# Mutating an Antibody Fv Against an HxlR Family Regulator

The target was an HxlR family transcriptional regulator from Actinomycetes.

Target sequence: MSTSRSYGDPSGIARSLDVVGERWGLLVVRDLLPGPKQFSDLLAGLPGISPNVLSKRLRELVEGGVVDYQDLGAPDRVRVYELTEWGRDLEPVLRHLEQWGQRAPLPPAGPPSR

Starting Fv, numbered sequentially along each chain: VH: EVQLLESGGGLVQPGGSLRLSCAASGFTFSNYIMTWVRQAPGKGLEWVSSIYRKGTTIYYADSVKGRFTISRDNSKNTLYLQMNSLRAEDTAVYYCAKVGLGSSGGNGIDLWGRGTLVTVSS VL: DIQMTQSPSSLSASVGDRVTITCRASQSVYDYLNWYQQKPGKAPKLLIYAASKLQSGVPSRFSGSGSGTDFTLTISSLQPEDFATYYCQQMYIYPRTFGQGTKLEIK

Here is the predicted structure of the unmutated complex.
């Protein structure tokens, strides 16, 4: 079993990073704030992420209690990801991160190509 | 045929109560977030409340919190809005609405009922 | 709460005109912006979701653009059936909020 993903630090910030601190992690949360999405919708909304990385991030977020995964039964048989109630509490955190990030350097010019 | 049909509107005095119902057909009701949107005569659209698939996650507009209760019965394909302590400003057409899922409308409101009129007047 | 402001509140146009309606959010909603059309006495109809994606059954003369706070609905060549009121709506966070509407009238 792997325990190397934790900082081992009991502070709220470090425990938060253990759950949502991987690359793409908070961007997946951001894109679930509007409501439930299928895998393909999340993949299309995050240019540059590979399907394998997205699958891993979603599994980690589900195991961490931030995202819920549901198979909507027949006849639709669609599978969706949505934020848990705890996951939705990240909205104010993302709002503040957005404001702070307005001062960060702009990325290199180009479309959201990935 | 896919449709939403509201009922239960009418004339009521301030302080009164009404219960709106919305019958869903032609789609798997239990798979979708459902929403009430209202429109005062001659005015714009106002979101009132949303209820998630299992009926436990619920959001209300501040203007109706504590007075309105949204609920659903997935076995009857029916959405409800219990409206208590009604005020003149609650006068509106109330639309039952379905939130989309995936590429078929995204999370936009992709199915609307015809609406039911609630008039709050002394 | 995120306030949505549409411009103009109303406009008059002729069949065949190119029409542009704008919507501004008080804070970023990324691309979680919908456009609806409503004709008198009828329920609204979804036109555009995710800022730019055309709903099934909506004519290709309708298009949406923008992200963040500034969004545009464009009708490339106005048809008689397009005279209606148009609403934007953010659905990034609760409460969901609509713009005040833009009434498009025949000139």
């Amino acid at each position: 079993m792997s325990t190397s993903r934790s900082y081992g630090d009991p502070s709220g910030i470090a425990r938060s990073l253990d759950v949502v601190g991987e690359r793409w992690g908070l961007l997946v949360v951001r894109d679930l704030l509007p409501g439930p999405k299928q895998f393909s919708d999340l993949l299309a909304g995050l240019p540059g992420i590979s399907p394998n990385v997205l699958s891993k991030r979603l599994r980690e977020l589900v195991e961490g209690g931030v995202v819920d995964y549901q198979d909507l039964g027949a006849p639709d048989r669609v599978r969706v990801y949505e934020l848990t109630e705890w996951g939705r509490d990240l909205e104010p955190v993302l709002r503040h991160l957005e404001q702070w990030g307005q001062r960060a350097p702009l990325p290199p010019a180009g479309p959201p190509s990935r | 045929e896919v449709q939403l049909l509201e009922s239960g509107g009418g004339l009521v005095q301030p302080g009164g109560s009404l219960r709106l119902s919305c019958a869903a057909s032609g789609f798997t009701f239990s798979n979708y977030i459902m929403t009430w949107v209202r429109q005062a005569p001659g005015k714009g659209l106002e979101w009132v409340s949303s209820i998630y698939r299992k009926g436990t996650t619920i959001y209300y507009a501040d203007s109706v919190k504590g007075r309105f209760t949204i609920s659903r019965d997935n076995s009857k394909n029916t959405l409800y809005l219990q409206m208590n302590s009604l005020r003149a400003e609650d006068t509106a057409v109330y639309y039952c609405a379905k939130v989309g899922l995936g590429s078929s409308g995204g999370n936009g409101i992709d199915l609307w009922g015809r609406g039911t009129l609630v008039t709050v007047s002394s | 709460d995120i306030q949505m402001t549409q411009s103009p509140s109303s406009l008059s146009a002729s069949v065949g005109d190119r029409v542009t309606i704008t919507c501004r959010a008080s804070q970023s909603v990324y691309d979680y912006l919908n456009w609806y059309q409503q004709k008198p006495g009828k329920a609204p109809k979804l036109l555009i979701y995710a800022a730019s994606k055309l709903q099934s059954g909506v004519p290709s003369r309708f298009s949406g653009s923008g992200s963040g706070t500034d969004f545009t609905l464009t009708i490339s060549s106005l048809q008689p059936e397009d005279f209606a009121t148009y609403y934007c709506q953010q659905m990034y966070i609760y409460p969901r909020t609509f713009g005040q509407g833009t009434k498009l009238e025949i000139k």

Every structure was predicted, and every outcome came from comparing computed interfaces rather than from measurement.

1. The first round made VH I33F + VL I93Y. I33 in CDR-H1 had rested on target P36, and I93 in CDR-L3 on target E91. The modelled interaction was essentially unchanged, so the starting design remained the incumbent. Both rings kept those contacts, with VH F33 also reaching target G35 and VL Y93 reaching target R95. Covering more surface was evidently not enough.

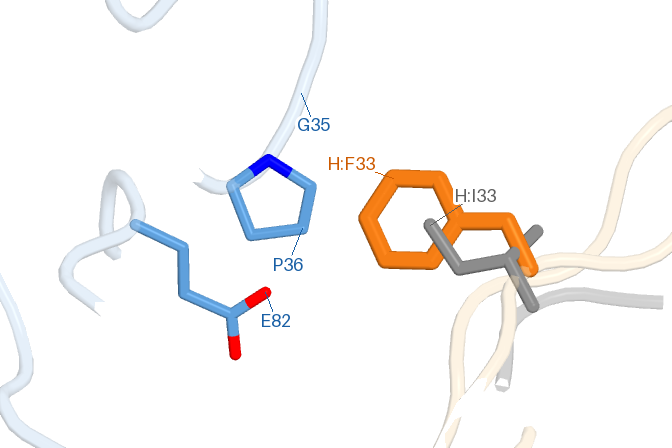
VH I33F beside target G35, P36 and E82, with the old side chain gray, the new one orange and the target's residues blue. In every panel, a dashed line is a polar contact in that particular model; the text goes by what most predictions agree on, which may be fewer bonds.

2. Next came VH T28D + VH N107D. T28 in CDR-H1 had touched target P75, while N107 in CDR-H3 had lain against target G35 and hydrogen-bonded to K37 and the P36 backbone. The pair weakened the modelled interaction and was dropped. VH D28 kept its contact, but VH D107 let go of the target loop. Aspartate lacks asparagine's amide donor, which may have mattered more than any attraction to target K37.

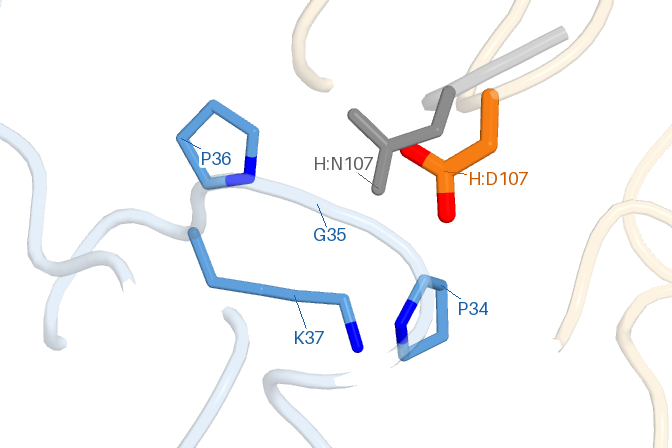
VH N107D beside target P34, G35, P36 and K37.

3. VH N107G + VL Y94F replaced the same loop-binding asparagine and a CDR-L3 tyrosine with no lasting target contact. The modelled interaction became weaker, and the incumbent stayed. Neither new residue engaged the target. Losing the asparagine's hydrogen bonds was the likelier cause, although the mutations were not tested separately.

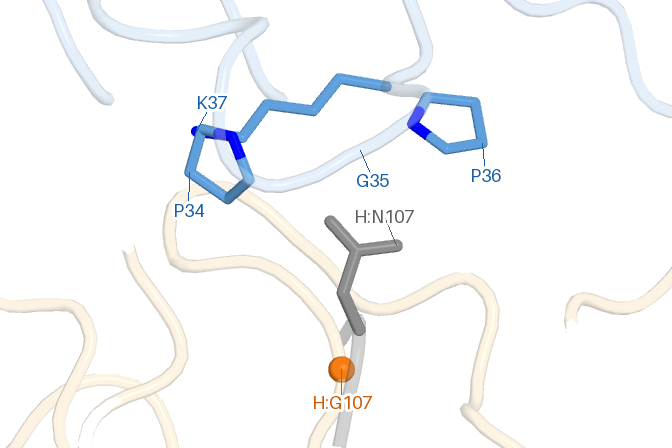
VH N107G beside target P34, G35, P36 and K37.

4. This round tried VH L101Y + VL Y32V. L101 in CDR-H3 had touched target P36 and V80; Y32 in CDR-L1 had covered target D31 and P34, hydrogen-bonding to the aspartate. A weaker modelled interaction ruled the pair out. VH Y101 shifted to target L72 and V78, and VL V32 reached only target P34. Either the displaced packing or valine's short reach could have been responsible.

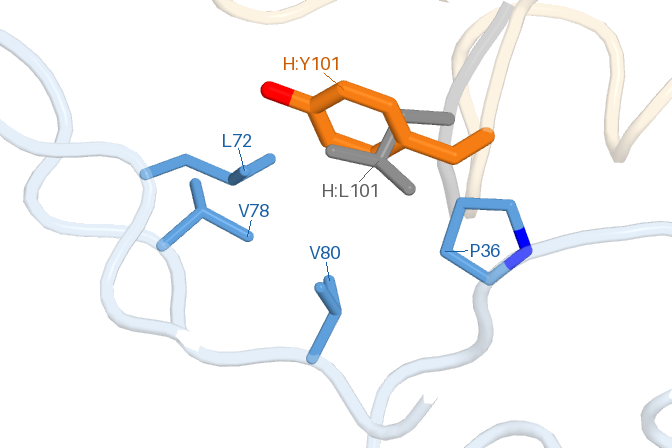
VH L101Y among target P36, L72, V78 and V80.

5. VH N107G + VL Q27W again removed the asparagine bound to target G35, P36 and K37, and replaced a CDR-L1 glutamine that had grazed target R95. The modelled interaction weakened, and neither mutation was kept. VL W27 spread over target R95, E98 and Q99, while VH G107 held nothing. The new helix contacts apparently could not make up for releasing the loop.

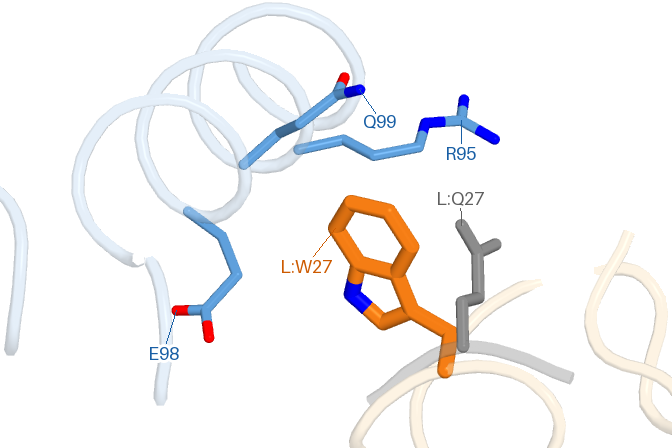
VL Q27W beside target R95, E98 and Q99.

6. In VH Y52P + VH S103I, the CDR-H2 tyrosine had only brushed target E82 and R88, and the CDR-H3 serine had lacked a stable partner. The modelled interaction held level, leaving the incumbent in place. VH P52 made no lasting contact, and VH I103 met target Q38. Small losses and gains may have cancelled.

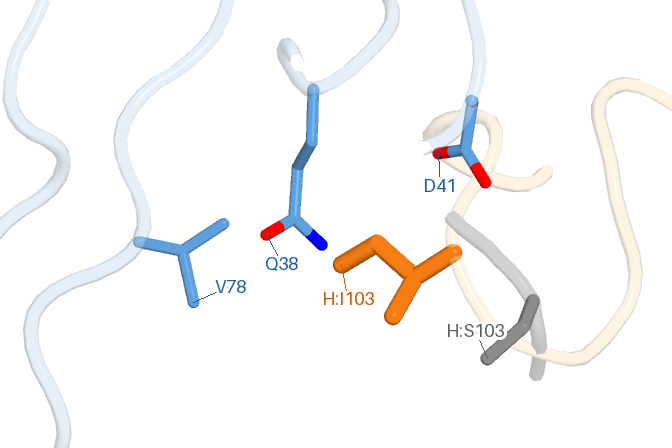
VH S103I near target Q38, D41 and V78.

7. VH S103G + VL Y92M changed that unengaged serine and a CDR-L3 tyrosine that had lain across target R30, L33 and P34. The modelled interaction grew stronger, and this design became the incumbent. The VH G103 backbone hydrogen-bonded to target D41, while VL M92 touched only target L33. Elsewhere, VH T57 gained target E85 and VH L101 gained target L72. Glycine's flexibility may have helped CDR-H3 settle, but neither mutation could be credited alone.

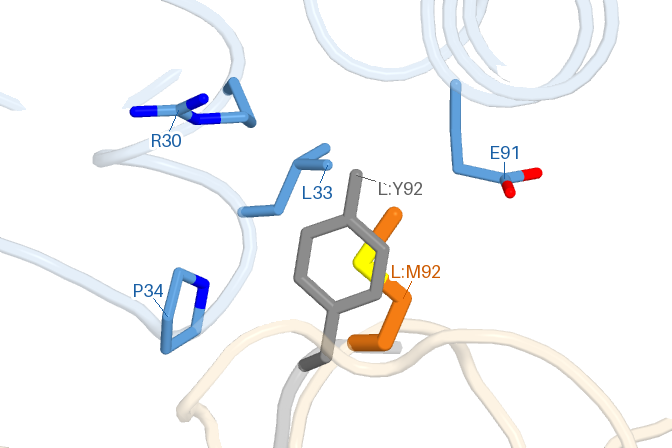
VL Y92M beside target R30, L33, P34 and E91.

8. VH T56D + VH G103S followed. T56 in CDR-H2 had skimmed target E85, and G103 had made the backbone bond to target D41. The modelled interaction was weaker than the incumbent's, and the pair was discarded. VH S103 preserved the backbone bond, but VH D56 found no partner and neighbouring T57 lost target E85. Repulsion between the new aspartate and that glutamate was one plausible cause.

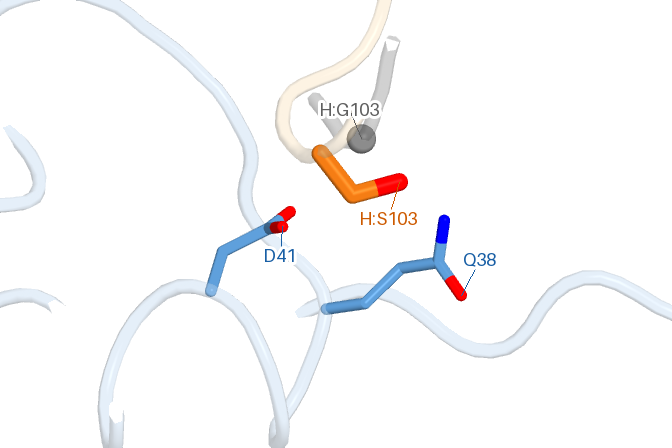
VH G103S near target Q38 and D41.

9. VH G103S + VL M92L altered the glycine bonded to target D41 and the methionine resting on target L33. The incumbent stood, because the modelled interaction weakened. Both new residues kept those contacts; elsewhere, VH T57 lost its packing against target E85 and VL S28 met target E98. These small shifts did not clearly explain the result.

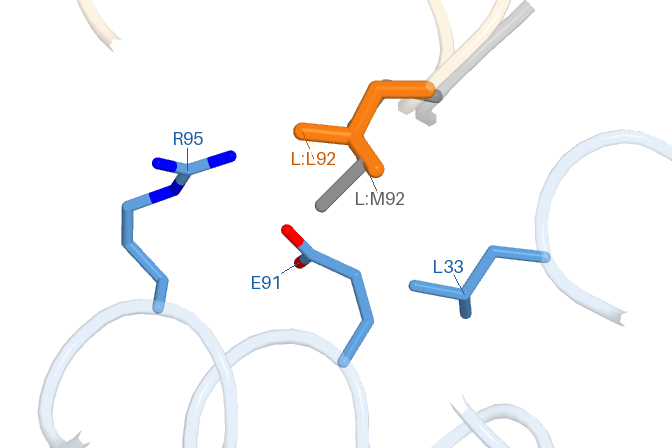
VL M92L beside target L33, E91 and R95.

10. Both mutations in VH L101S + VH G103I fell in CDR-H3, where the leucine had touched target L72 and the glycine had bonded to target D41. The modelled interaction came out weaker, so neither was retained. VH S101 only grazed the target, and VH I103 met target V78 without the backbone bond. Reduced hydrophobic packing and a stiffer, branched residue in the loop could each have contributed.

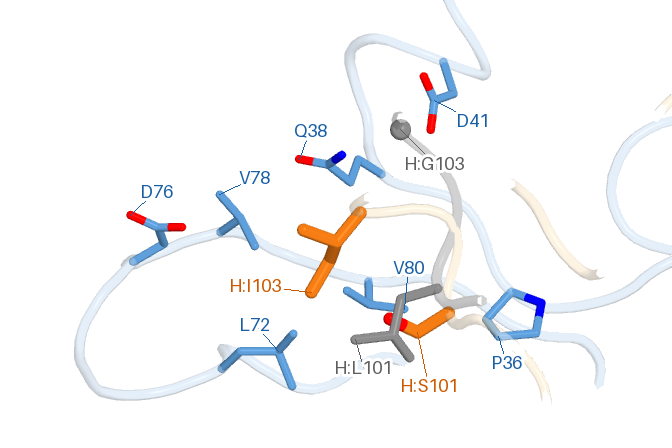
VH L101S + VH G103I with target P36, D41, L72, V78 and V80.

11. This round combined VH Y52F + VL Y30R. In the incumbent, Y52 had touched target E82 and hydrogen-bonded to R88; Y30 in CDR-L1 had lain against target R30 and E98, bonding to the glutamate. The modelled interaction lost strength, and the pair was dropped. VH F52 touched both of its partners but lacked the bonding hydroxyl. VL R30 formed a salt bridge with target D31, yet left target E98 and sat close to target R30. Charge repulsion and lost hydrogen bonds probably outweighed the gains.

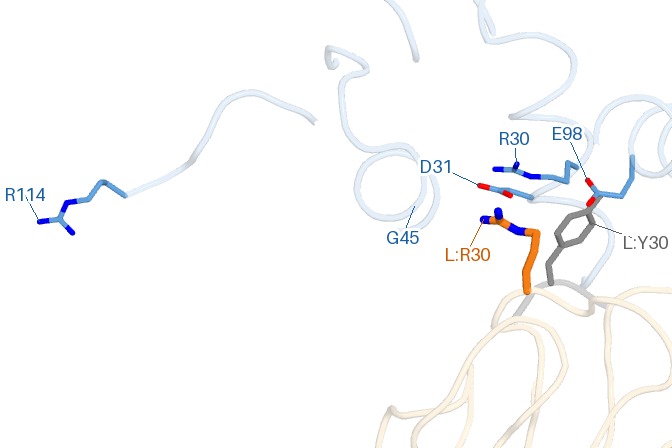
VL Y30R among target R30, D31, E98 and R114.

12. VH L101N + VH G103S revisited the residues contacting target L72 and D41. Little changed in the strength of the modelled interaction, and the incumbent remained. VH N101 rested on target V80, while VH S103 kept the backbone bond and added side-chain bonds to target Q38 and D41. These polar contacts may have offset the loss of leucine.

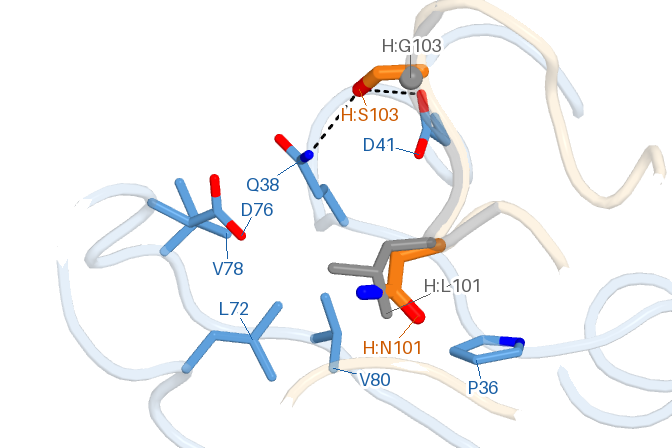
VH L101N + VH G103S with target Q38, D41, L72 and V80.

13. In VH T56S + VL M91I, the threonine had lightly touched target E85, and the CDR-L3 methionine had sat on target P34. The modelled interaction stayed about the same, so the pair was not adopted. VH S56 had no stable contact, and VL I91 still met target P34. One hydrophobic side chain seemed able to stand in for the other.

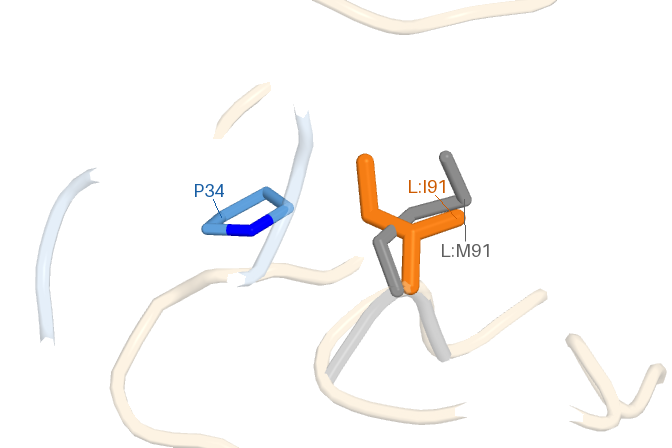
VL M91I beside target P34.

14. VL S28Y + VL M92W enlarged a CDR-L1 serine with no lasting contact and the methionine on target L33. The modelled interaction strengthened, giving a new incumbent. VL Y28 lay against target E98, and VL W92 covered target R30, L33 and P34 while hydrogen-bonding to the R30 backbone. An indole offers both a broad face and an NH donor, which plausibly suited this helix end, though the new tyrosine may also have helped.

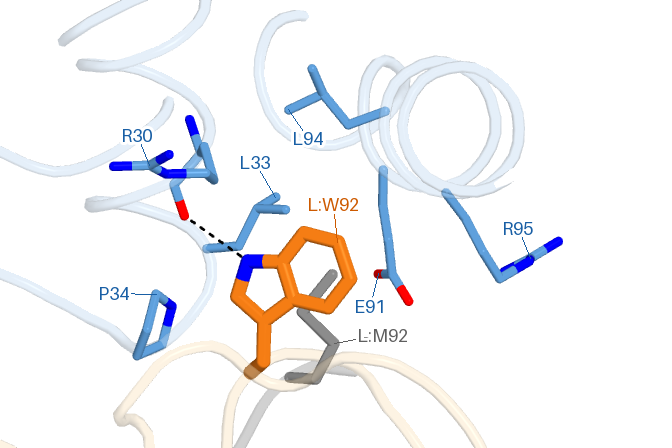
VL M92W among target R30, L33, P34, E91, L94 and R95.

15. Next was VH Y52W + VL R96S. Y52 had touched target E82 and bonded to R88; R96 in CDR-L3 had hydrogen-bonded to the backbone of target L33 and P34. No clear change in the modelled interaction resulted, and the incumbent held. VH W52 lay against target G35 and R88, while VL S96 lost contact. New contacts, including those of VH R53 with target Q70 and L72, may have compensated.

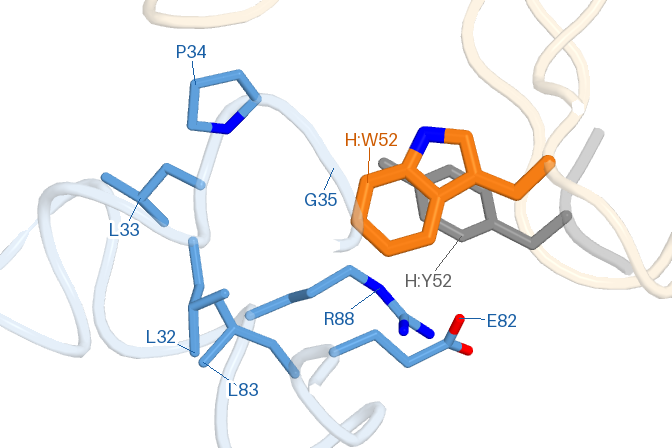
VH Y52W near target P34, G35, E82 and R88.

16. VH K54G + VL Y30E replaced a CDR-H2 lysine that had just reached target D68 and the tyrosine that had touched target R30 and bonded to E98. They weakened the modelled interaction and were discarded. VH G54 had no partner, VL E30 sat near the negatively charged target D31, and VL W92 lost its backbone bond and its contact with target P34. As with arginine in round 11, a charge replacing the ring probably fitted poorly on a patch carrying both signs.

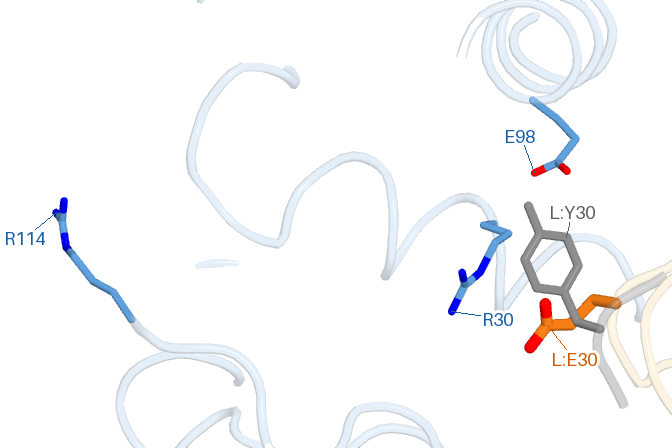
VL Y30E near target R30, E98 and R114.

17. In VL Y32F + VL M91I, the tyrosine had covered target D31 and P34 and hydrogen-bonded to D31 and R114, while the methionine now only brushed target P34. The modelled interaction became stronger, and both mutations were kept. VL F32 retained the packing without the hydrogen bonds, VL I91 settled on target P34, and VL W92 reached target L94. Closer nonpolar packing around the proline was a likely reason. VL M91I had brought no gain in round 13, but its partner mutation and background differed, so the credit could not be divided.

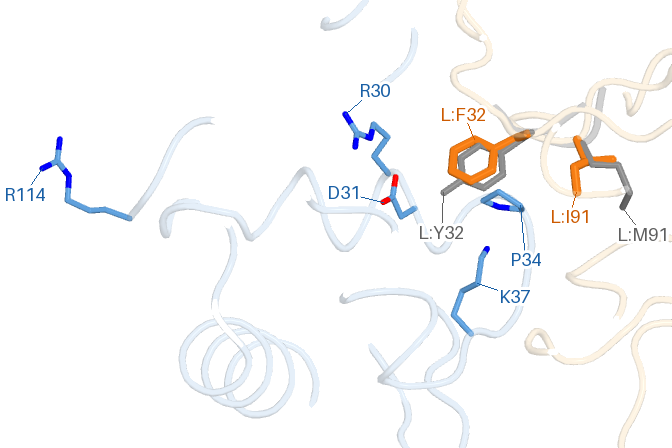
VL Y32F + VL M91I with target R30, D31, P34, K37 and R114.

The best design overall came from round 17 and differed from the start by VH S103G + VL S28Y + VL Y32F + VL M91I + VL Y92W. Its modelled interaction was far stronger than that of the starting Fv.

Final sequence: VH: EVQLLESGGGLVQPGGSLRLSCAASGFTFSNYIMTWVRQAPGKGLEWVSSIYRKGTTIYYADSVKGRFTISRDNSKNTLYLQMNSLRAEDTAVYYCAKVGLGGSGGNGIDLWGRGTLVTVSS VL: DIQMTQSPSSLSASVGDRVTITCRASQYVYDFLNWYQQKPGKAPKLLIYAASKLQSGVPSRFSGSGSGTDFTLTISSLQPEDFATYYCQQIWIYPRTFGQGTKLEIK

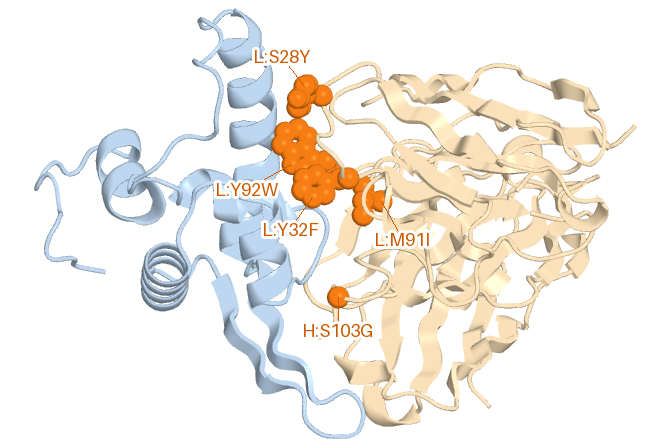
The final complex, with the target pale blue, the binder pale orange and the side chains that differ from the start as orange spheres.

The predictions favored a binder that enclosed target P34 and its neighbouring helices with aromatic and nonpolar VL side chains. F32 and I91 sat on the proline, W92 stretched from target R30 to L94 and E98, and Y28 and Y30 met target E98. Polar contacts completed the site: the VH N107 amide held target P36 and K37, VH Y52 and Y59 bonded to target R88, and VH N31 and Y32 bonded to target D76. In CDR-H3, the preferred pairing was leucine at VH 101 against target L72 and glycine at VH 103 beside target D41, although asparagine with serine did about as well.

The predictions disfavored designs that removed the VH N107 amide, put either charge at VL 30, placed an acid at VH 56 near target E85, shrank VL 32 to valine, or paired serine at VH 101 with isoleucine at VH 103. Because every round changed two residues, each single-position preference remained an inference.